The target was a DUF7344 domain-containing protein from Natronobacterium.

Target sequence: MCNDAIEFDTLLDLCRHVRRRVVLGVFIDRSESTTVTALAEAVVEHDCDASATPRTGRTNATIALSHRHLPKLDSAGLLEYDSTNHLVTPTSTFDRWKPQIGAIVEADPELETPIDL

Starting nanobody sequence, numbered sequentially: QVQLQESGGGLVQAGGSLRLSCAASGRTSIIGLTGWFRQAPGKEREFVAAILAGSGSFKYVDSVKGRFTISRDNSKNTVYLEMNSLKPEDTAVYYCGARFLPPRDVSDPEKYAYWGQGTQVTVSS

Backbone model:
């Protein structure tokens, strides 16, 4: 409840990985629960790994999200990860830090993707 | 949260010009993409133009290329749509939409997170 705040250094650590920044960016635009599949598609859309095929990219993103990134964000209390239903929901801690998260993600030039023509 | 307000609509004769404005307020640092859409009575909202906040890259629907120009004034947090050589077919309510994390398909209205109230553009023959 009132003790679920995180330190700014912890927030910066959570933001060190590009895939975690993409996930956080998705929740800047929306506050509803979002599926792991939808987050994986967002990660693939912004992934800079040119060596991955589209199918391999979605598989790699889903594995990394499910096993590494979502548990880390959940453990910090920033997002709630329901691994049984494959749903992710932003917390009140996310809402409190939303301006700082937005500023961090906006500063990343890699996340301004080319327009799909 | 972000608030969008369109202005600059009105009645104009065919061949005329209008400039629409989409003014953003609130946390403008969380807008990465602004798009213009239009909706005629009884039709679905259709894409007109979009611009990225960072690079300034843009896209237009084919039917407006050469006639419409999208631009952004960062000092005023405002995106403009300059509409020249207007035709009766351009008659619609024009909406601006925005999103923080730009999607791959900027022409899909379902990808936009924030919308203004709309401004009417009427082109008489």
């Amino acid at each position: 409840m009132c003790n679920d705040a995180i330190e700014f250094d912890t927030l910066l650590d959570l933001c060190r990985h590009v895939r975690r920044r993409v996930v956080l960016g998705v929740f800047i635009d929306r506050s509803e629960s979002t599926t792991v599949t939808a987050l994986a598609e967002a990660v693939v859309e912004h992934d800079c790994d040119a060596s991955a095929t589209p199918r391999t990219g979605r598989t790699n993103a889903t594995i990394a999200l499910s096993h590494r990134h979502l548990p880390k964000l959940d453990s910090a209390g920033l997002l709630e990860y329901d691994s049984t239903n494959h749903l992710v929901t932003p917390t009140s801690t996310f809402d409190r830090w939303k301006p700082q998260i937005g500023a961090i993600v906006e500063a990343d030039p890699e996340l301004e993707t080319p327009i799909d023509l | 949260q972000v608030q969008l307000q369109e202005s600059g609509g009105g009645l104009v004769q065919a061949g005329g010009s209008l400039r629409l404005s989409c003014a953003a307020s609130g946390r403008t640092s969380i807008i990465g993409l602004t798009g213009w859409f239009r909706q005629a009575p009884g039709k679905e909202r259709e894409f007109v133009a979009a611009i990225l906040a960072g690079s300034g890259s843009f896209k237009y629907v084919d039917s407006v290329k050469g006639r419409f120009t999208i631009s952004r004034d960062n000092s005023k947090n405002t995106v403009y749509l300059e509409m020249n050589s207007l035709k009766p077919e351009d008659t619609a309510v024009y909406y601006c939409g925005a999103r923080f994390l730009p999607p791959r398909d900027v022409s899909d209205p379902e990808k936009y997170a924030y919308w203004g109230q709309g401004t009417q553009v009427t082109v008489s023959s």

Nothing was measured experimentally; all structures and effects on binding were computed.

## Candidate 1: S55Y and Y114I

The first candidate combined S55Y in CDR2 with Y114I in CDR3. In the starting design, the initial baseline, the backbone of S55 hydrogen-bonded to target E112, and Y114 bonded to the backbone of target I28. Predicted affinity fell sharply. The binder could not be placed reliably, so no contacts explained the loss, and neither edit could be blamed alone.

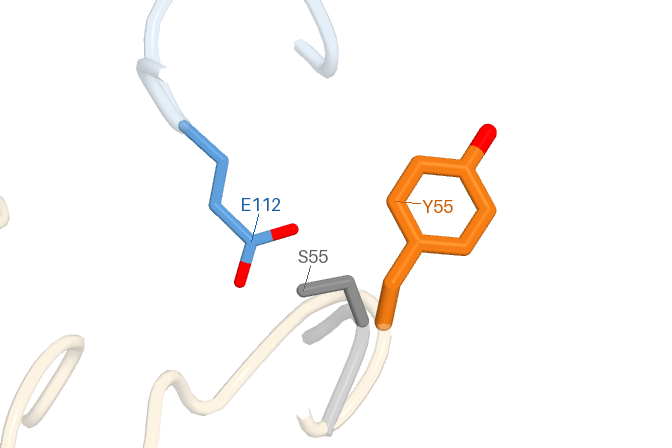
S55Y overlaid on the baseline pose near target E112, with the old side chain gray, the new one orange and the target blue. In every panel, a dashed line is a polar contact in that particular model; the description keeps to bonds found in a majority of the models.

## Candidate 2: I30L and R99S

I30L altered a CDR1 residue resting against target I28, while R99S removed a CDR3 salt bridge to target D29. Predicted affinity was essentially unchanged, and the baseline was retained. L30 reached target G102 as well as I28, whereas S99 only grazed D29. The edits may each have been neutral or may have offset one another.

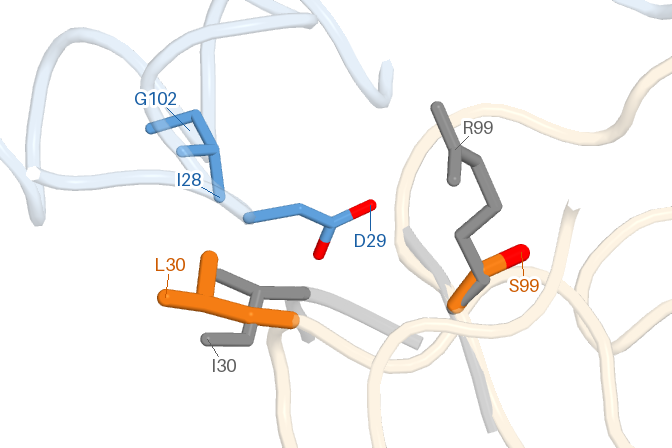
I30L and R99S with target I28, D29 and G102.

## Candidate 3: G54R

G54R added a long, positively charged side chain where glycine had offered only a backbone hydrogen bond to target E112. Predicted affinity rose, and this candidate became the baseline. R54 kept that bond, lay against target P109 and E112, and hydrogen-bonded to the backbone of A107. Its reach and charge probably suited this acidic stretch at the end of a helix.

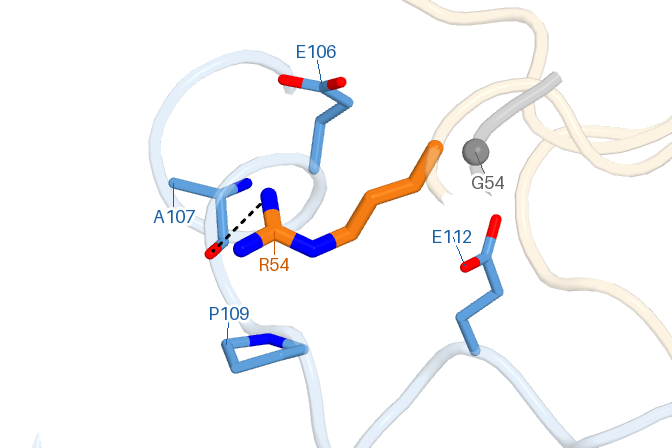
G54R with target E106, A107, P109 and E112.

## Candidate 4: Y114W

Y114W enlarged a ring that, in the new baseline, leaned on target D29 and hydrogen-bonded to both D29 and the I28 backbone. The edit was computed to be unfavorable and was dropped. W114 still touched D29 but made neither bond, suggesting that the bulkier indole could not position its polar group usefully.

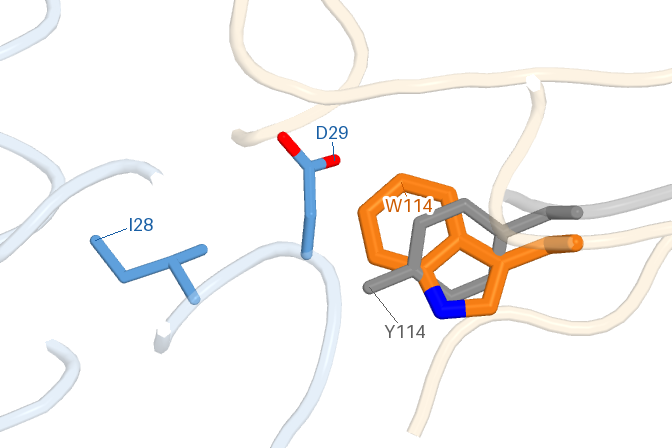
Y114W beside target I28 and D29.

## Candidate 5: Y114H

Y114H replaced the same tyrosine, engaged with target I28 and D29, with a smaller ring. Predicted affinity rose, and H114 joined R54 in the baseline. Histidine gave up the bond to I28 but stayed against D29 and hydrogen-bonded to it. Together with the tryptophan result, this suggested that a compact polar partner for D29 mattered more than ring area.

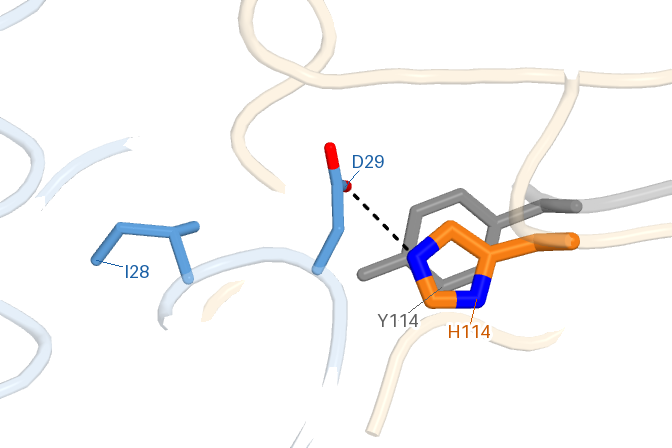
Y114H beside target I28 and D29.

## Candidate 6: F100K

Binder F100, in CDR3, sat among the helical target residues G25, I28, G102, V105 and E106, with its backbone bonded to D29. Exchanging it for lysine was computed to be strongly unfavorable, and F100 was kept. No dependable binding geometry emerged. A flexible, charged chain was presumably a poor substitute for a ring in this largely nonpolar hollow.

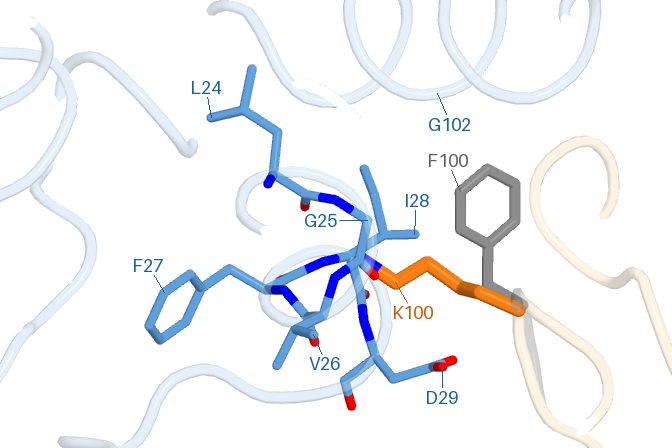
F100K overlaid on the baseline pose, with target L24 through D29 and G102.

## Candidate 7: F100I

F100I put a shorter, branched hydrophobic residue into the same hollow. Predicted affinity again fell steeply, leaving the baseline unchanged. I100 preserved the backbone bond to target D29 and the contact with I28 but lost G25, G102, V105 and E106. Hydrophobicity alone therefore seemed insufficient: the target's glycines probably left a space that a broad, flat ring filled better.

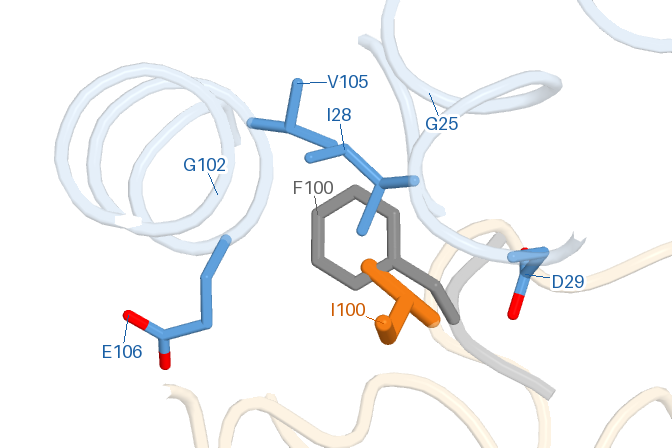
F100I with target G25, I28, D29, G102, V105 and E106.

## Candidate 8: R54Y

R54Y substituted an aromatic residue for the arginine, which by then hydrogen-bonded to the backbones of target E106 and A107 and touched P109 and E112. The result was a large fall in predicted affinity, and the edit was discarded. The modelled complex was too uncertain to interpret, although a rigid, neutral ring would plausibly fit these backbone carbonyls and acidic neighbors poorly.

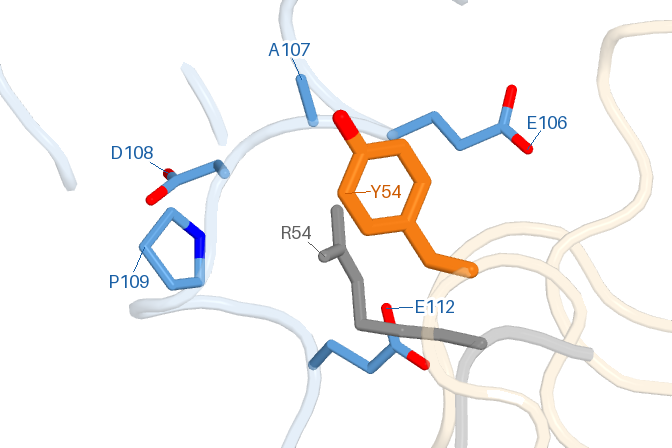
R54Y with target E106 through P109 and E112.

## Candidate 9: T28D and S55R

Binder T28, in CDR1 beside target K98 and P99, became aspartate, and S55, bonded to target E112 through backbone and side chain, became arginine. The pair was computed to be favorable, and both edits entered the baseline. D28 stayed against P99, R55 formed a salt bridge with E112, and binder P103 gained a backbone hydrogen bond to target T113. Better charge matching was a plausible cause, but this comparison could not divide the credit.

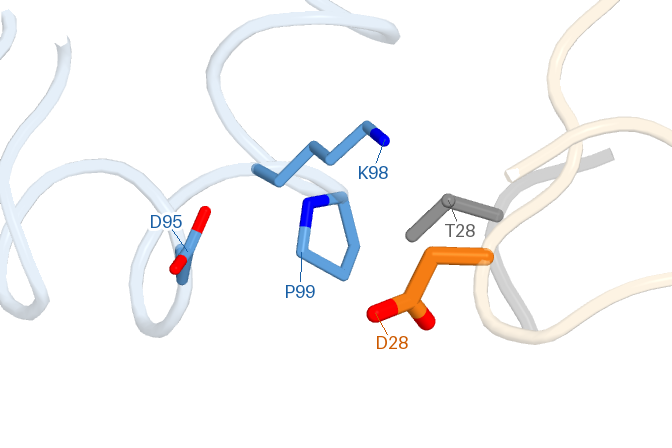
T28D with target D95, K98 and P99.

## Candidate 10: R99V

R99V removed an arginine whose salt bridge now ran to target E45. Predicted affinity fell heavily, so R99 remained. No credible pose was obtained. Loss of charge was an incomplete explanation, since serine had been tolerated here alongside I30L. The branched, nonpolar valine may have distorted CDR3, or the arginine may have mattered more in this baseline.

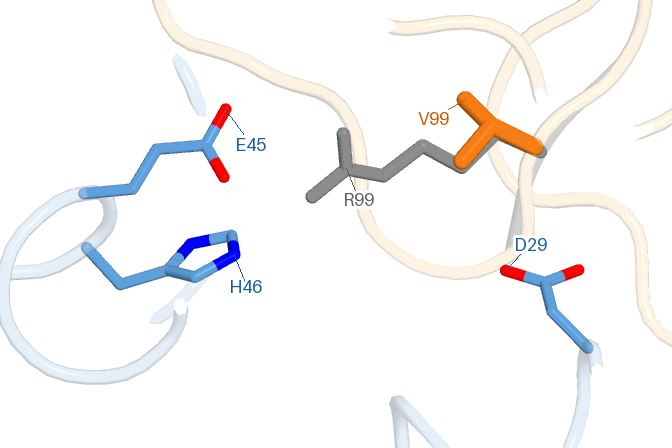
R99V overlaid on the baseline pose, with target D29, E45 and H46.

## Candidate 11: D28T and R54K

D28T restored threonine where the binder's aspartate met target P99. R54K shortened a residue that bonded to the backbones of target E106 and A107 and formed a salt bridge with E112. Together they were computed to be unfavorable and were not adopted. T28 touched target K98 and P99, while K54 retained the E106 bond and the salt bridge but lost A107. Either edit could have been responsible.

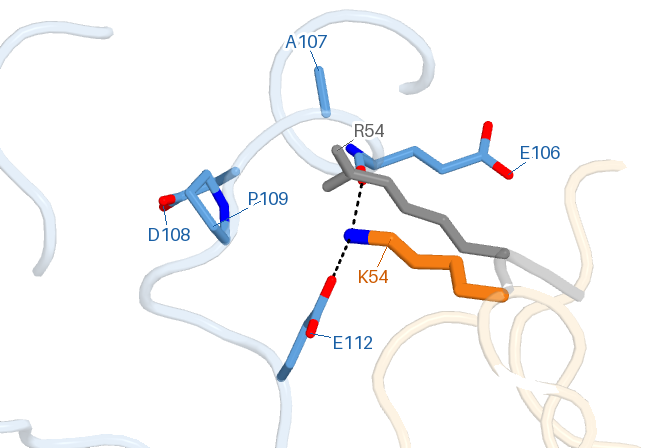
R54K, one of the paired edits, with target E106 through P109 and E112.

## Candidate 12: R54K

R54K was next made alone, changing the partner of target E106, A107 and E112. Predicted affinity held roughly level, and the baseline kept its arginine. K54 bonded to the E106 backbone and touched E112, without the A107 contacts or the salt bridge. Those interactions thus appeared dispensable, provided a long, positive side chain remained.

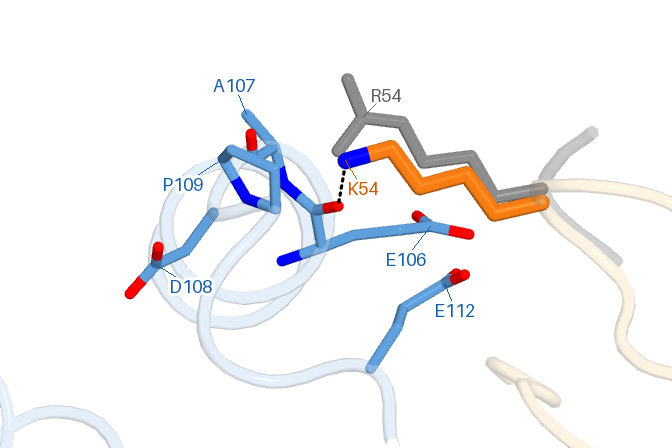
R54K with target E106 through P109 and E112.

## Candidate 13: D28T

D28T, at the binder's contact with target P99, was also made alone. Predicted affinity fell, so D28 stayed. T28 had no persistent contact with the target, and binder R54 lost its hold on target E112. This isolated a contribution from the aspartate and probably accounted for candidate 11. Attraction to nearby target K98 was a possible reason, though no salt bridge to it was seen.

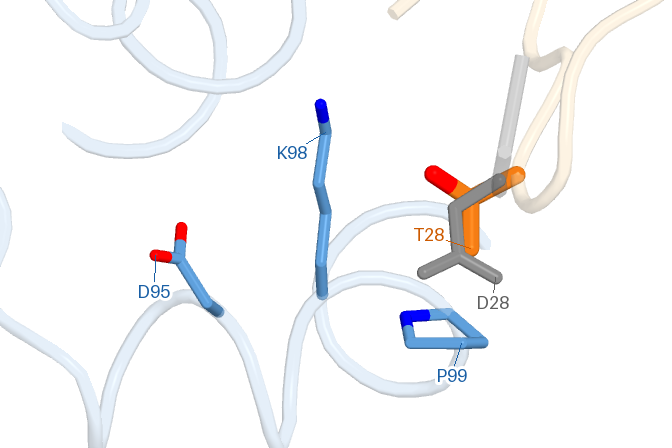
D28T with target D95, K98 and P99.

## Candidate 14: I31F

I31F enlarged a CDR1 residue that only brushed target E106. The edit was computed to be unfavorable and was set aside. F31 found no stable partner, while binder I30 lost contact with target I28, R54 its salt bridge to E112, and P103 its bond to T113. The ring may have displaced neighboring loops.

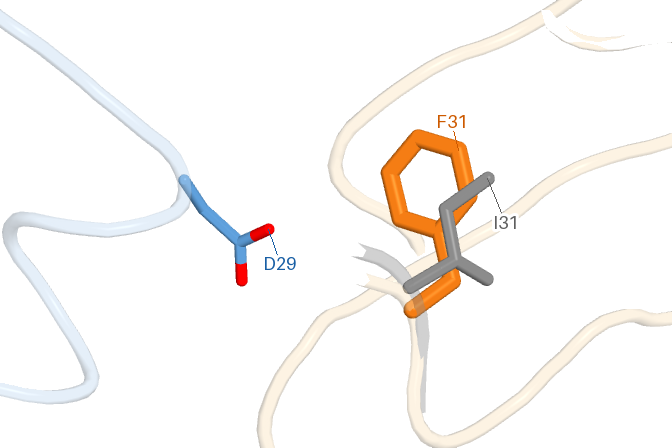
I31F with target D29.

## Candidate 15: F100Y

F100Y added a hydroxyl to the ring lodged among target G25, I28, G102, V105 and E106. Predicted affinity fell, though less than with lysine or isoleucine, and phenylalanine was retained. Y100 kept most of the ring contacts and hydrogen-bonded to the backbones of target G102 and E106. These bonds apparently did not repay the cost of fitting a hydroxyl into the hollow and stripping away its water.

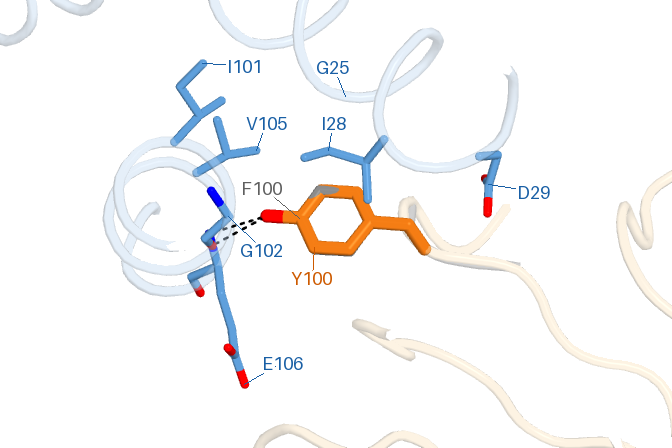
F100Y with target G25, I28, D29, I101, G102, V105 and E106.

## The final design and the target's preferences

Candidate 9 was the best design overall. It carried T28D, G54R, S55R and Y114H, and its predicted affinity was far above that of the start, although the modelled interface was only moderately confident.

Final sequence: QVQLQESGGGLVQAGGSLRLSCAASGRDSIIGLTGWFRQAPGKEREFVAAILARRGSFKYVDSVKGRFTISRDNSKNTVYLEMNSLKPEDTAVYYCGARFLPPRDVSDPEKYAHWGQGTQVTVSS

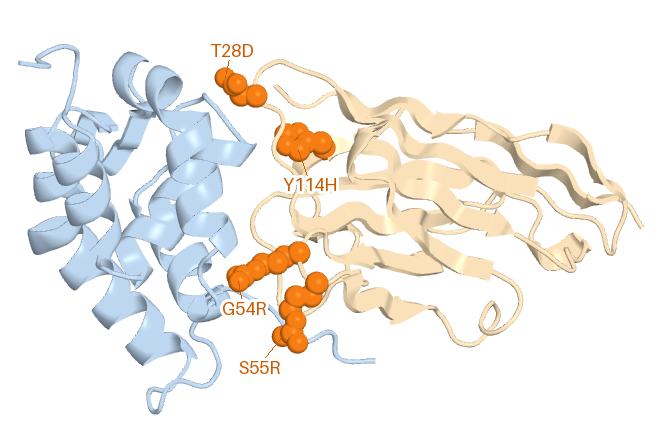
The final complex, with the target pale blue, the binder pale orange and the side chains changed by T28D, G54R, S55R and Y114H as orange spheres.

The predictions favored a nonpolar CDR3 anchor surrounded by polar contacts. Binder position 100 was best served by phenylalanine, lying between target G25 and G102. Beside it, binder L101 met target V22, H46 and L111, while binder L52, S57 and K59 gathered around target I115, though none of these was varied.

Around that anchor, the predictions favored arginine or lysine at binder position 54, facing target E106 to E112; aspartate at 28, near target P99; and a compact hydrogen-bonding histidine at 114, against target D29. Binder R55 and R99 paired with target E112 and E45, respectively, but the separate benefit of R55 was not established, and the need for R99 may have depended on context. The predictions argued against replacing F100, even with tyrosine, against valine at 99, and against introducing bulky aromatics such as phenylalanine at 31, tyrosine at 54 or tryptophan at 114.